# Side-chain requirements of a minibinder against TonB

A tyrosine set between two prolines marks the binding site on the energy transducer TonB from Xenophilus. It lies in a loop leading into a short, alanine-rich helix, near a largely hydrophobic strand.

The target sequence, which may be one domain of the protein, is: MPLRSAPAPLPICLAAAALATGCAGTTPAVRAEAPAEAEHRPSAPYPAASIQAREQGRVVVRVLTGPDGRPREAQLHQTSGFARLDRAALETVMQWRFRPTPGAEAVWREVPFTFGIVGGGAVP

The starting minibinder, of 81 residues, is: GRRISKELFERFFLEIPEHLLDSMNEYLAERKDEYGYYDEGGKNIEISEKGMEKSMDDAYEYALEHEERFAEFFRRARERQ

In the starting model, binder residues Lys43, Ile45 and Ile47 pair through their backbones with the target strand at Thr114, Gly116 and Val118, and both isoleucines rest against the target's tyrosine, Tyr46. The binder's first and third helices meet the short target helix, while its second forms salt bridges to target Arg87.

All structures and binding effects described here come from computation rather than measurement. Each mutant is built from, and compared with, the best design so far, termed the reference.

## The helical contacts and the paired strand

Together, p.Leu14Ile and p.Ala29Ser are predicted to render the binder far less potent than the reference. Leu14, in the first helix, lies against target Ala49, Gln52 and Ala53, and Ala29, in the second, against target Pro45. The mutant cannot be placed reliably on the target. Branching nearer the backbone at 14 or a hydroxyl beside the proline could each disturb a close nonpolar fit.

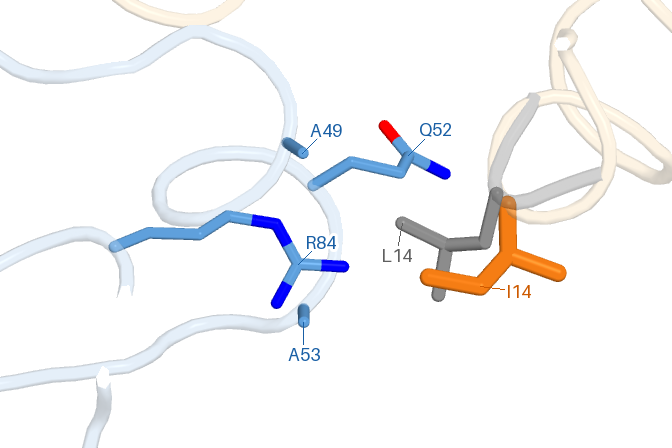
The p.Leu14Ile substitution is overlaid on the reference pose near target Ala49, Gln52 and Ala53, with the old side chain gray, the new one orange and target residues blue. These views use one predicted model apiece and draw its polar contacts as dashes; only those that persist from model to model count as bonds in the text.

With p.Phe13Asn and p.Lys43Glu, the modelled binder appears to bind far less tightly. In the reference, Phe13 of the first helix covers target Ala48, Ala49 and Gln52, and the loop residue Lys43 lies along target Trp96, Val111 and Pro112. No dependable pose emerges, so the loss of aromatic surface and the reversal of charge both remain possible causes.

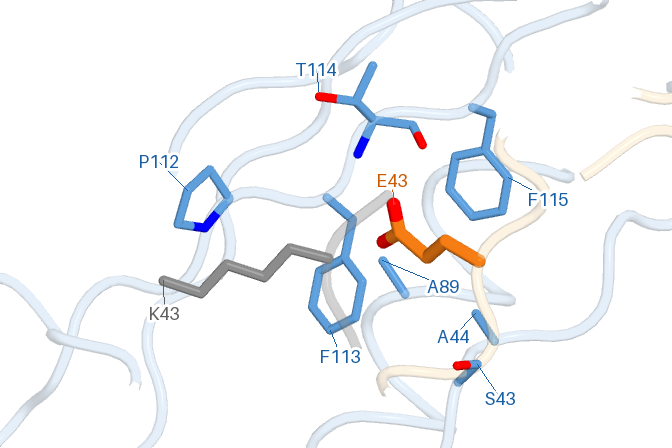
The p.Lys43Glu substitution is overlaid on the reference pose near target Pro112, Phe113 and Thr114.

After p.Ile45His, the binder is expected to hold the target far more loosely. Ile45 projects from the binder's strand against target Ala44, Tyr46 and Phe115. The mutant's placement is uncertain, but a flat, polar imidazole probably suits this hydrophobic patch poorly.

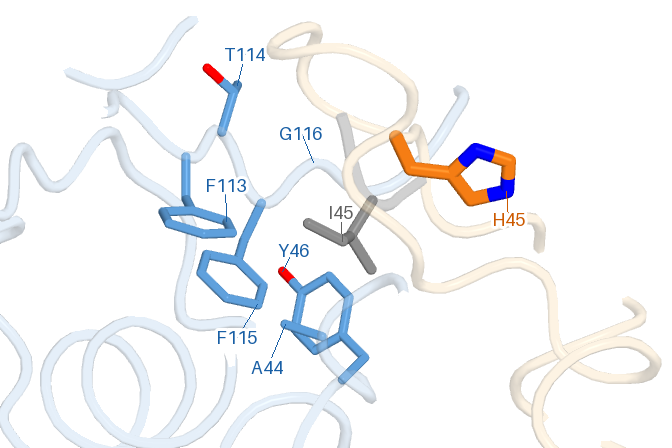
The p.Ile45His substitution is overlaid on the reference pose among target Ala44, Tyr46 and Phe115.

The mutant carrying p.Asp22Lys and p.Leu28Phe, both in the second helix, is computed to bind far less tightly. Asp22 pairs with target Arg87, whereas Leu28 only grazes target Ala48. Lysine may repel the arginine and phenylalanine may crowd the target helix, though there is no trustworthy pose to confirm either. The starting design remains the reference.

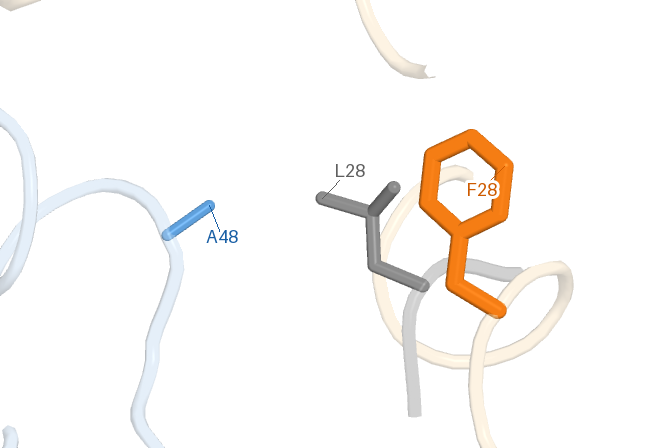
The p.Leu28Phe substitution is overlaid on the reference pose beside target Ala48.

## The strand surface, third helix and loop

In combination, p.Glu46Phe and p.Ser55His are predicted to make the binder more potent. On the strand, Glu46 touches only target Val118, while Phe46 also spreads over Thr114 and Gly116. In the third helix, Ser55 scarcely reaches target Ile51, while His55 sits against both Ile51 and Ala48. Binder Tyr37 additionally engages target Tyr46. Both new rings plausibly cover surface left open before, although their contributions cannot be separated. The pair is carried forward.

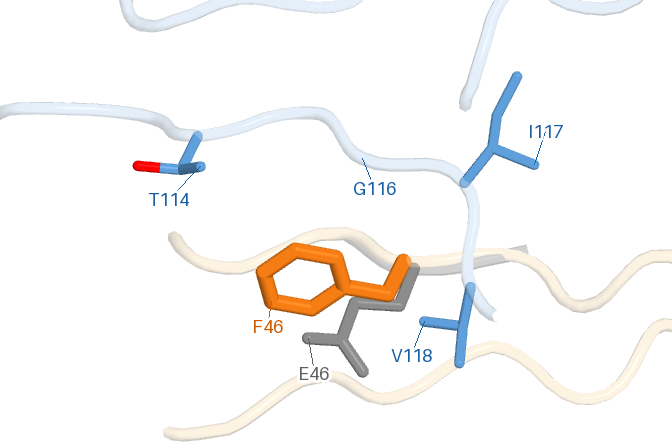
The p.Glu46Phe substitution is shown with target Thr114, Gly116 and Val118.

With p.Tyr37Glu, the binder appears in the prediction to bind about as tightly, and the reference is unchanged. The loop residue Tyr37 leans on target Tyr46 and hydrogen-bonds to its backbone. Glu37 makes no lasting contact, and the bond from binder Asp39 to target Ser43 also disappears. These loop contacts therefore seem to contribute little.

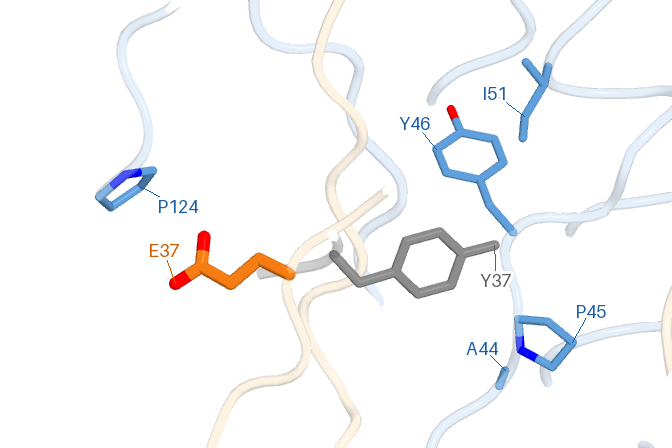
The p.Tyr37Glu substitution is shown with target Pro45, Tyr46 and Ile51.

After p.Met56Tyr, the modelled binder holds the target more loosely. Met56, in the third helix, touches target Gln52, and tyrosine adds both packing against target Ile51 and a hydrogen bond to its backbone. Binder Tyr38 also gains contact with target Ser43. However, binder Asn25 loses its bond to target Ala48, and Tyr37 leaves target Tyr46, suggesting that the larger ring is accommodated at a cost elsewhere.

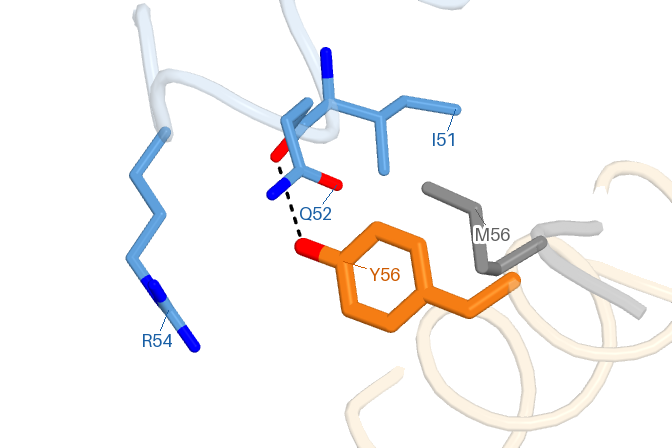
The p.Met56Tyr substitution is shown with target Ile51, Gln52 and Arg54.

## Around the short target helix and its preceding loop

The p.Phe13Tyr and p.Lys32His mutant is computed to bind far less tightly. In the reference, Phe13 covers the short target helix and Lys32, in the second helix, touches target Ser43. The mutant has no reliable pose. A hydroxyl may be hard to bury against the target's alanines, but the histidine could equally be responsible.

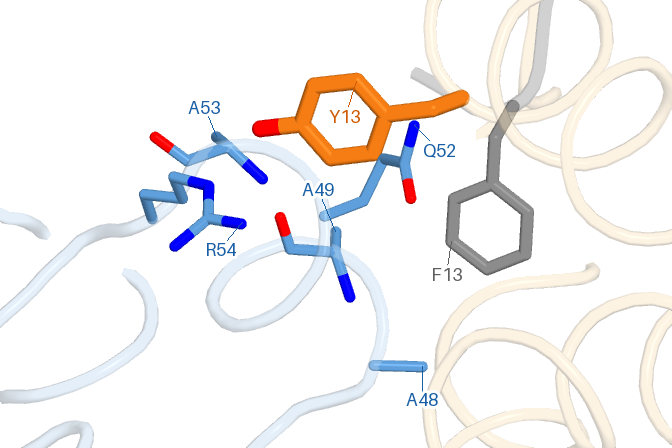
The p.Phe13Tyr substitution is overlaid on the reference pose near target Ala48, Ala49 and Gln52.

Introducing p.Asn25Asp and p.Tyr37Phe is expected to render the binder more potent. Asp25, in the second helix, keeps the asparagine's hydrogen bond to the backbone of target Ala48, while Phe37 has no steady contact in place of those the tyrosine makes with target Tyr46. The contacts alone do not explain the gain. One possibility is that a carboxylate better suits the free backbone amides at the start of the target helix. Both substitutions enter the reference.

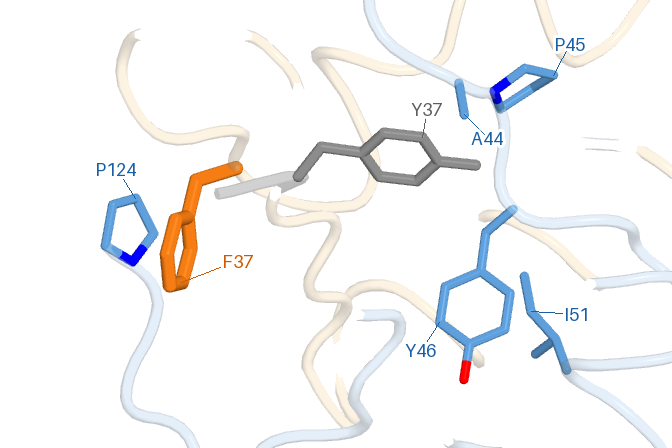
The p.Tyr37Phe substitution is shown with target Pro45, Tyr46 and Ile51.

With p.Phe13His and p.Asp22Glu, the modelled binder appears to bind far less tightly. His13 gives up the phenylalanine's contacts with target Ala48 and Gln52, and Glu22 does not keep the bridge to target Arg87. Binder Leu14 and Glu18 also lose contacts, while binder Ile16, Leu21 and Met24 now meet the short target helix. This exchange suggests a rearranged helical face.

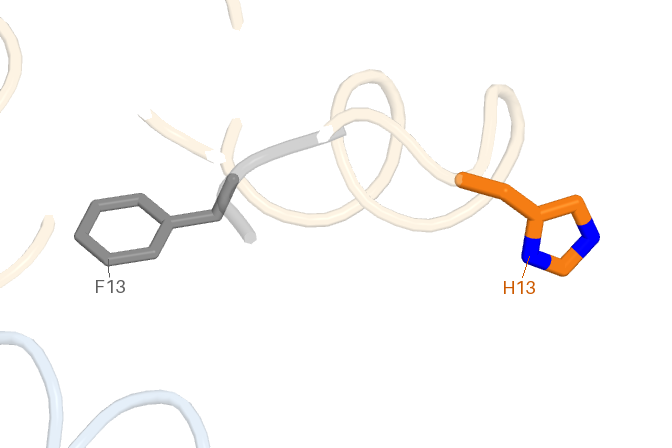
The p.Phe13His substitution is shown with the reference binder overlaid on the mutant's pose.

## The entry to the strand and its hydrophobic face

After p.Lys43Ala, the binder is predicted to hold the target more tightly. Alanine preserves the backbone bond to target Thr114 and the contact with Trp96, and exchanges target Val111 and Pro112 for Phe113. A methyl group probably settles beside these aromatic residues more easily than a long, charged chain. Ala43 is carried forward.

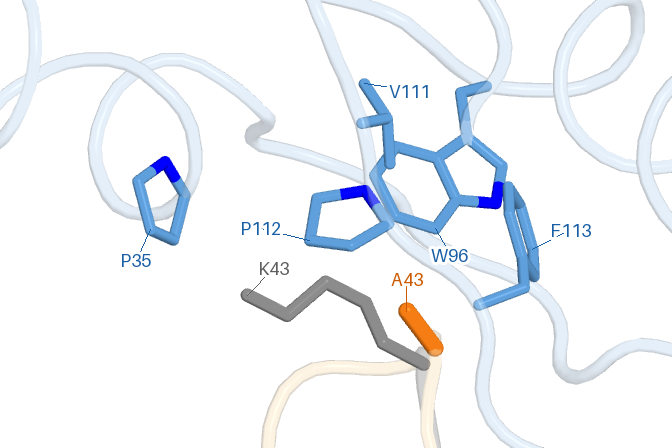
The p.Lys43Ala substitution is shown with target Trp96, Val111, Pro112 and Phe113.

The double reversion, p.Asp25Asn with p.Ala43Lys, is computed to bind far less tightly. Asn25 retains the bond to target Ala48 but lacks the contact that Asp25 now makes with target Pro47. Lys43 has the same partners as alanine here, so the list of contacts explains little. The result agrees with a preference for alanine at 43 and hints that the charge at 25 also matters.

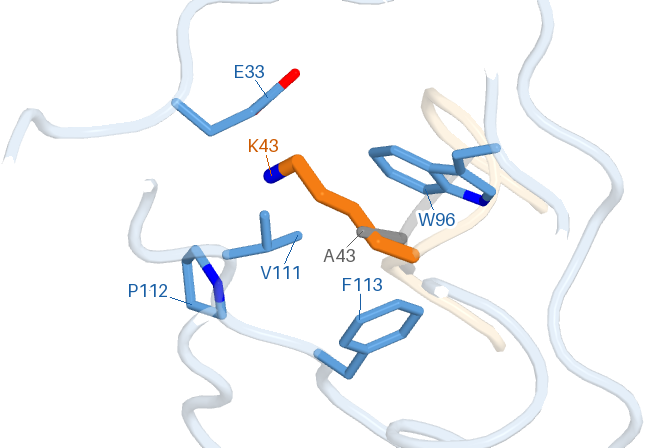
The p.Ala43Lys substitution is shown with target Trp96, Val111, Pro112 and Phe113.

The substitutions p.Asp25Val and p.Ile45Leu are expected to leave the binder far less potent. Valine cannot form the side-chain hydrogen bond to target Ala48 and loses target Pro47. Leucine maintains the strand pairing and still meets target Ala44 and Phe115, but no longer Tyr46. Binder Glu18 also loses its salt bridge, and new packing by binder Phe37, Met52 and Met56 apparently fails to compensate. Either substitution could account for the decline.

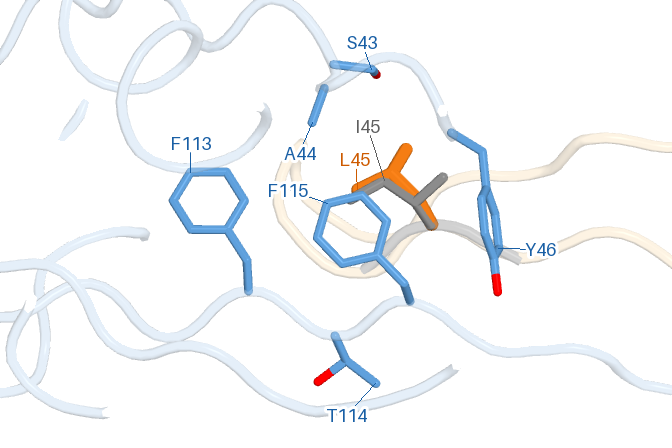
The p.Ile45Leu substitution is shown with target Ala44, Tyr46 and Phe115.

## Contacts with target Arg87 and Ile51

With p.Glu18Ile and p.Ile47Thr, the binder appears in the calculation to bind far less tightly. In the second helix, Ile18 merely brushes target Arg87, where glutamate forms a salt bridge. Ile47 lies against target Tyr46, Ile51 and Ile117 and pairs with Gly116 and Val118, whereas Thr47 maintains none of these contacts. The pose shifts, and binder Phe46 and Glu49 release target Val118. A smaller, polar residue may loosen this end of the strand, although the missing bridge could contribute.

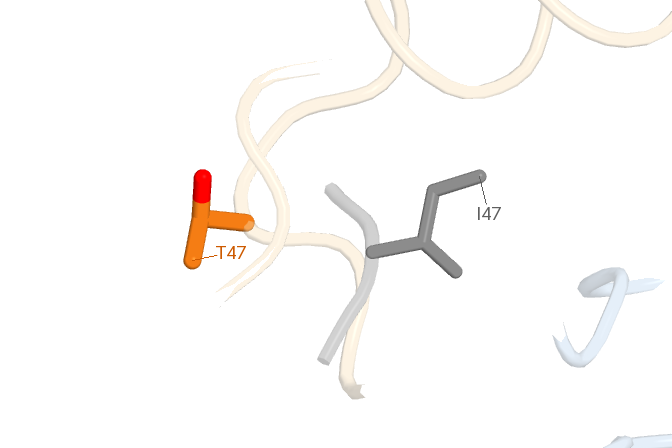
The p.Ile47Thr substitution is shown with the reference binder overlaid on the mutant's pose.

After p.Asp22Glu alone, the binder is predicted to hold the target about as tightly as the reference, which is retained. The salt bridge from this position to target Arg87 is lost, so it seems dispensable. This points to histidine as the likelier cause of the earlier loss with p.Phe13His and p.Asp22Glu.

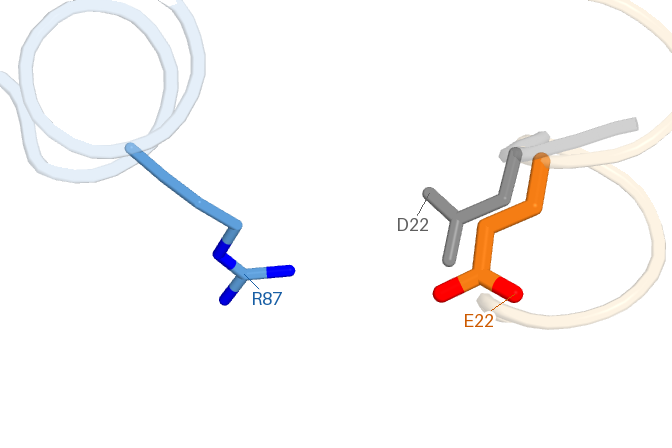
The p.Asp22Glu substitution is shown with target Arg87.

The p.His55Phe mutant is computed to bind far less tightly. Both rings contact target Ala48 and Ile51, but with phenylalanine, binder Asp25 loses its hydrogen bond to the Ala48 backbone. Added packing by binder Phe37 and Met52 does not appear to offset this. The smaller, polar histidine may support the neighbouring carboxylate in a way that a phenyl ring cannot.

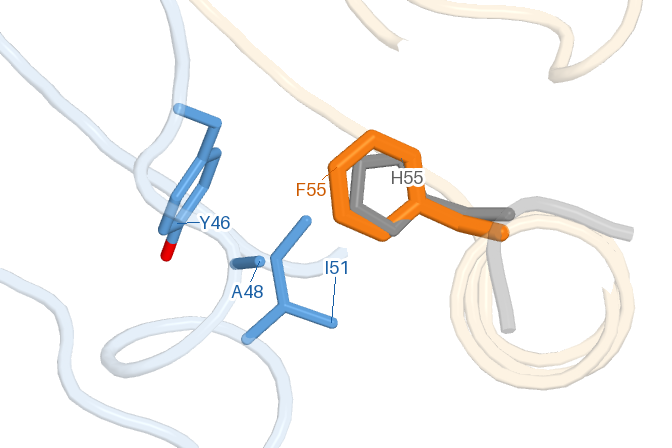
The p.His55Phe substitution is shown with target Tyr46, Ala48 and Ile51.

## The interface as a whole

The best design carries p.Asn25Asp, p.Tyr37Phe, p.Lys43Ala, p.Glu46Phe and p.Ser55His. It is predicted to bind far better than the starting design, through a confidently modelled interface in which binder Phe37 does rest against target Tyr46.

Its sequence is: GRRISKELFERFFLEIPEHLLDSMDEYLAERKDEYGFYDEGGANIFISEKGMEKHMDDAYEYALEHEERFAEFFRRARERQ

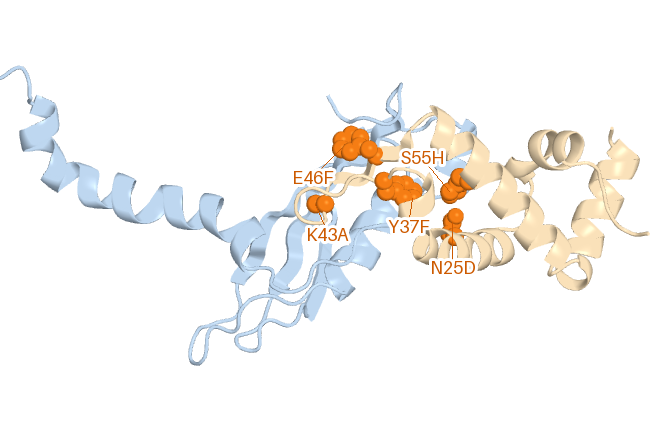
The whole complex is shown with the target pale blue, the binder pale orange and the side chains that differ from the start as orange spheres.

The predictions favor a binder strand paired with target Thr114 to Val118, with hydrophobic isoleucines at binder positions 45 and 47 against target Tyr46 and a small residue at 43 beside target Trp96. Across the short target helix, they favor keeping the nonpolar binder residues Phe13 and Leu14, with Asp25 accepting a backbone hydrogen bond and His55 nearby. Phenylalanine at 46 is favored in combination with that histidine. The evidence is most direct for Ala43, Ile45 and His55, each tested alone, while the other preferences rest on paired substitutions.

The models argue against histidine at 45, lysine at 43, phenylalanine at 55, tyrosine at 56 and, less directly, polar replacements at 13 or 47. Binder positions 22 and 37 tolerate glutamate, and retaining acidic residues at 18 and 22 opposite target Arg87 is the cautious choice. Added packing appears useful only where it preserves the strand pairing and the hydrogen bond to target Ala48.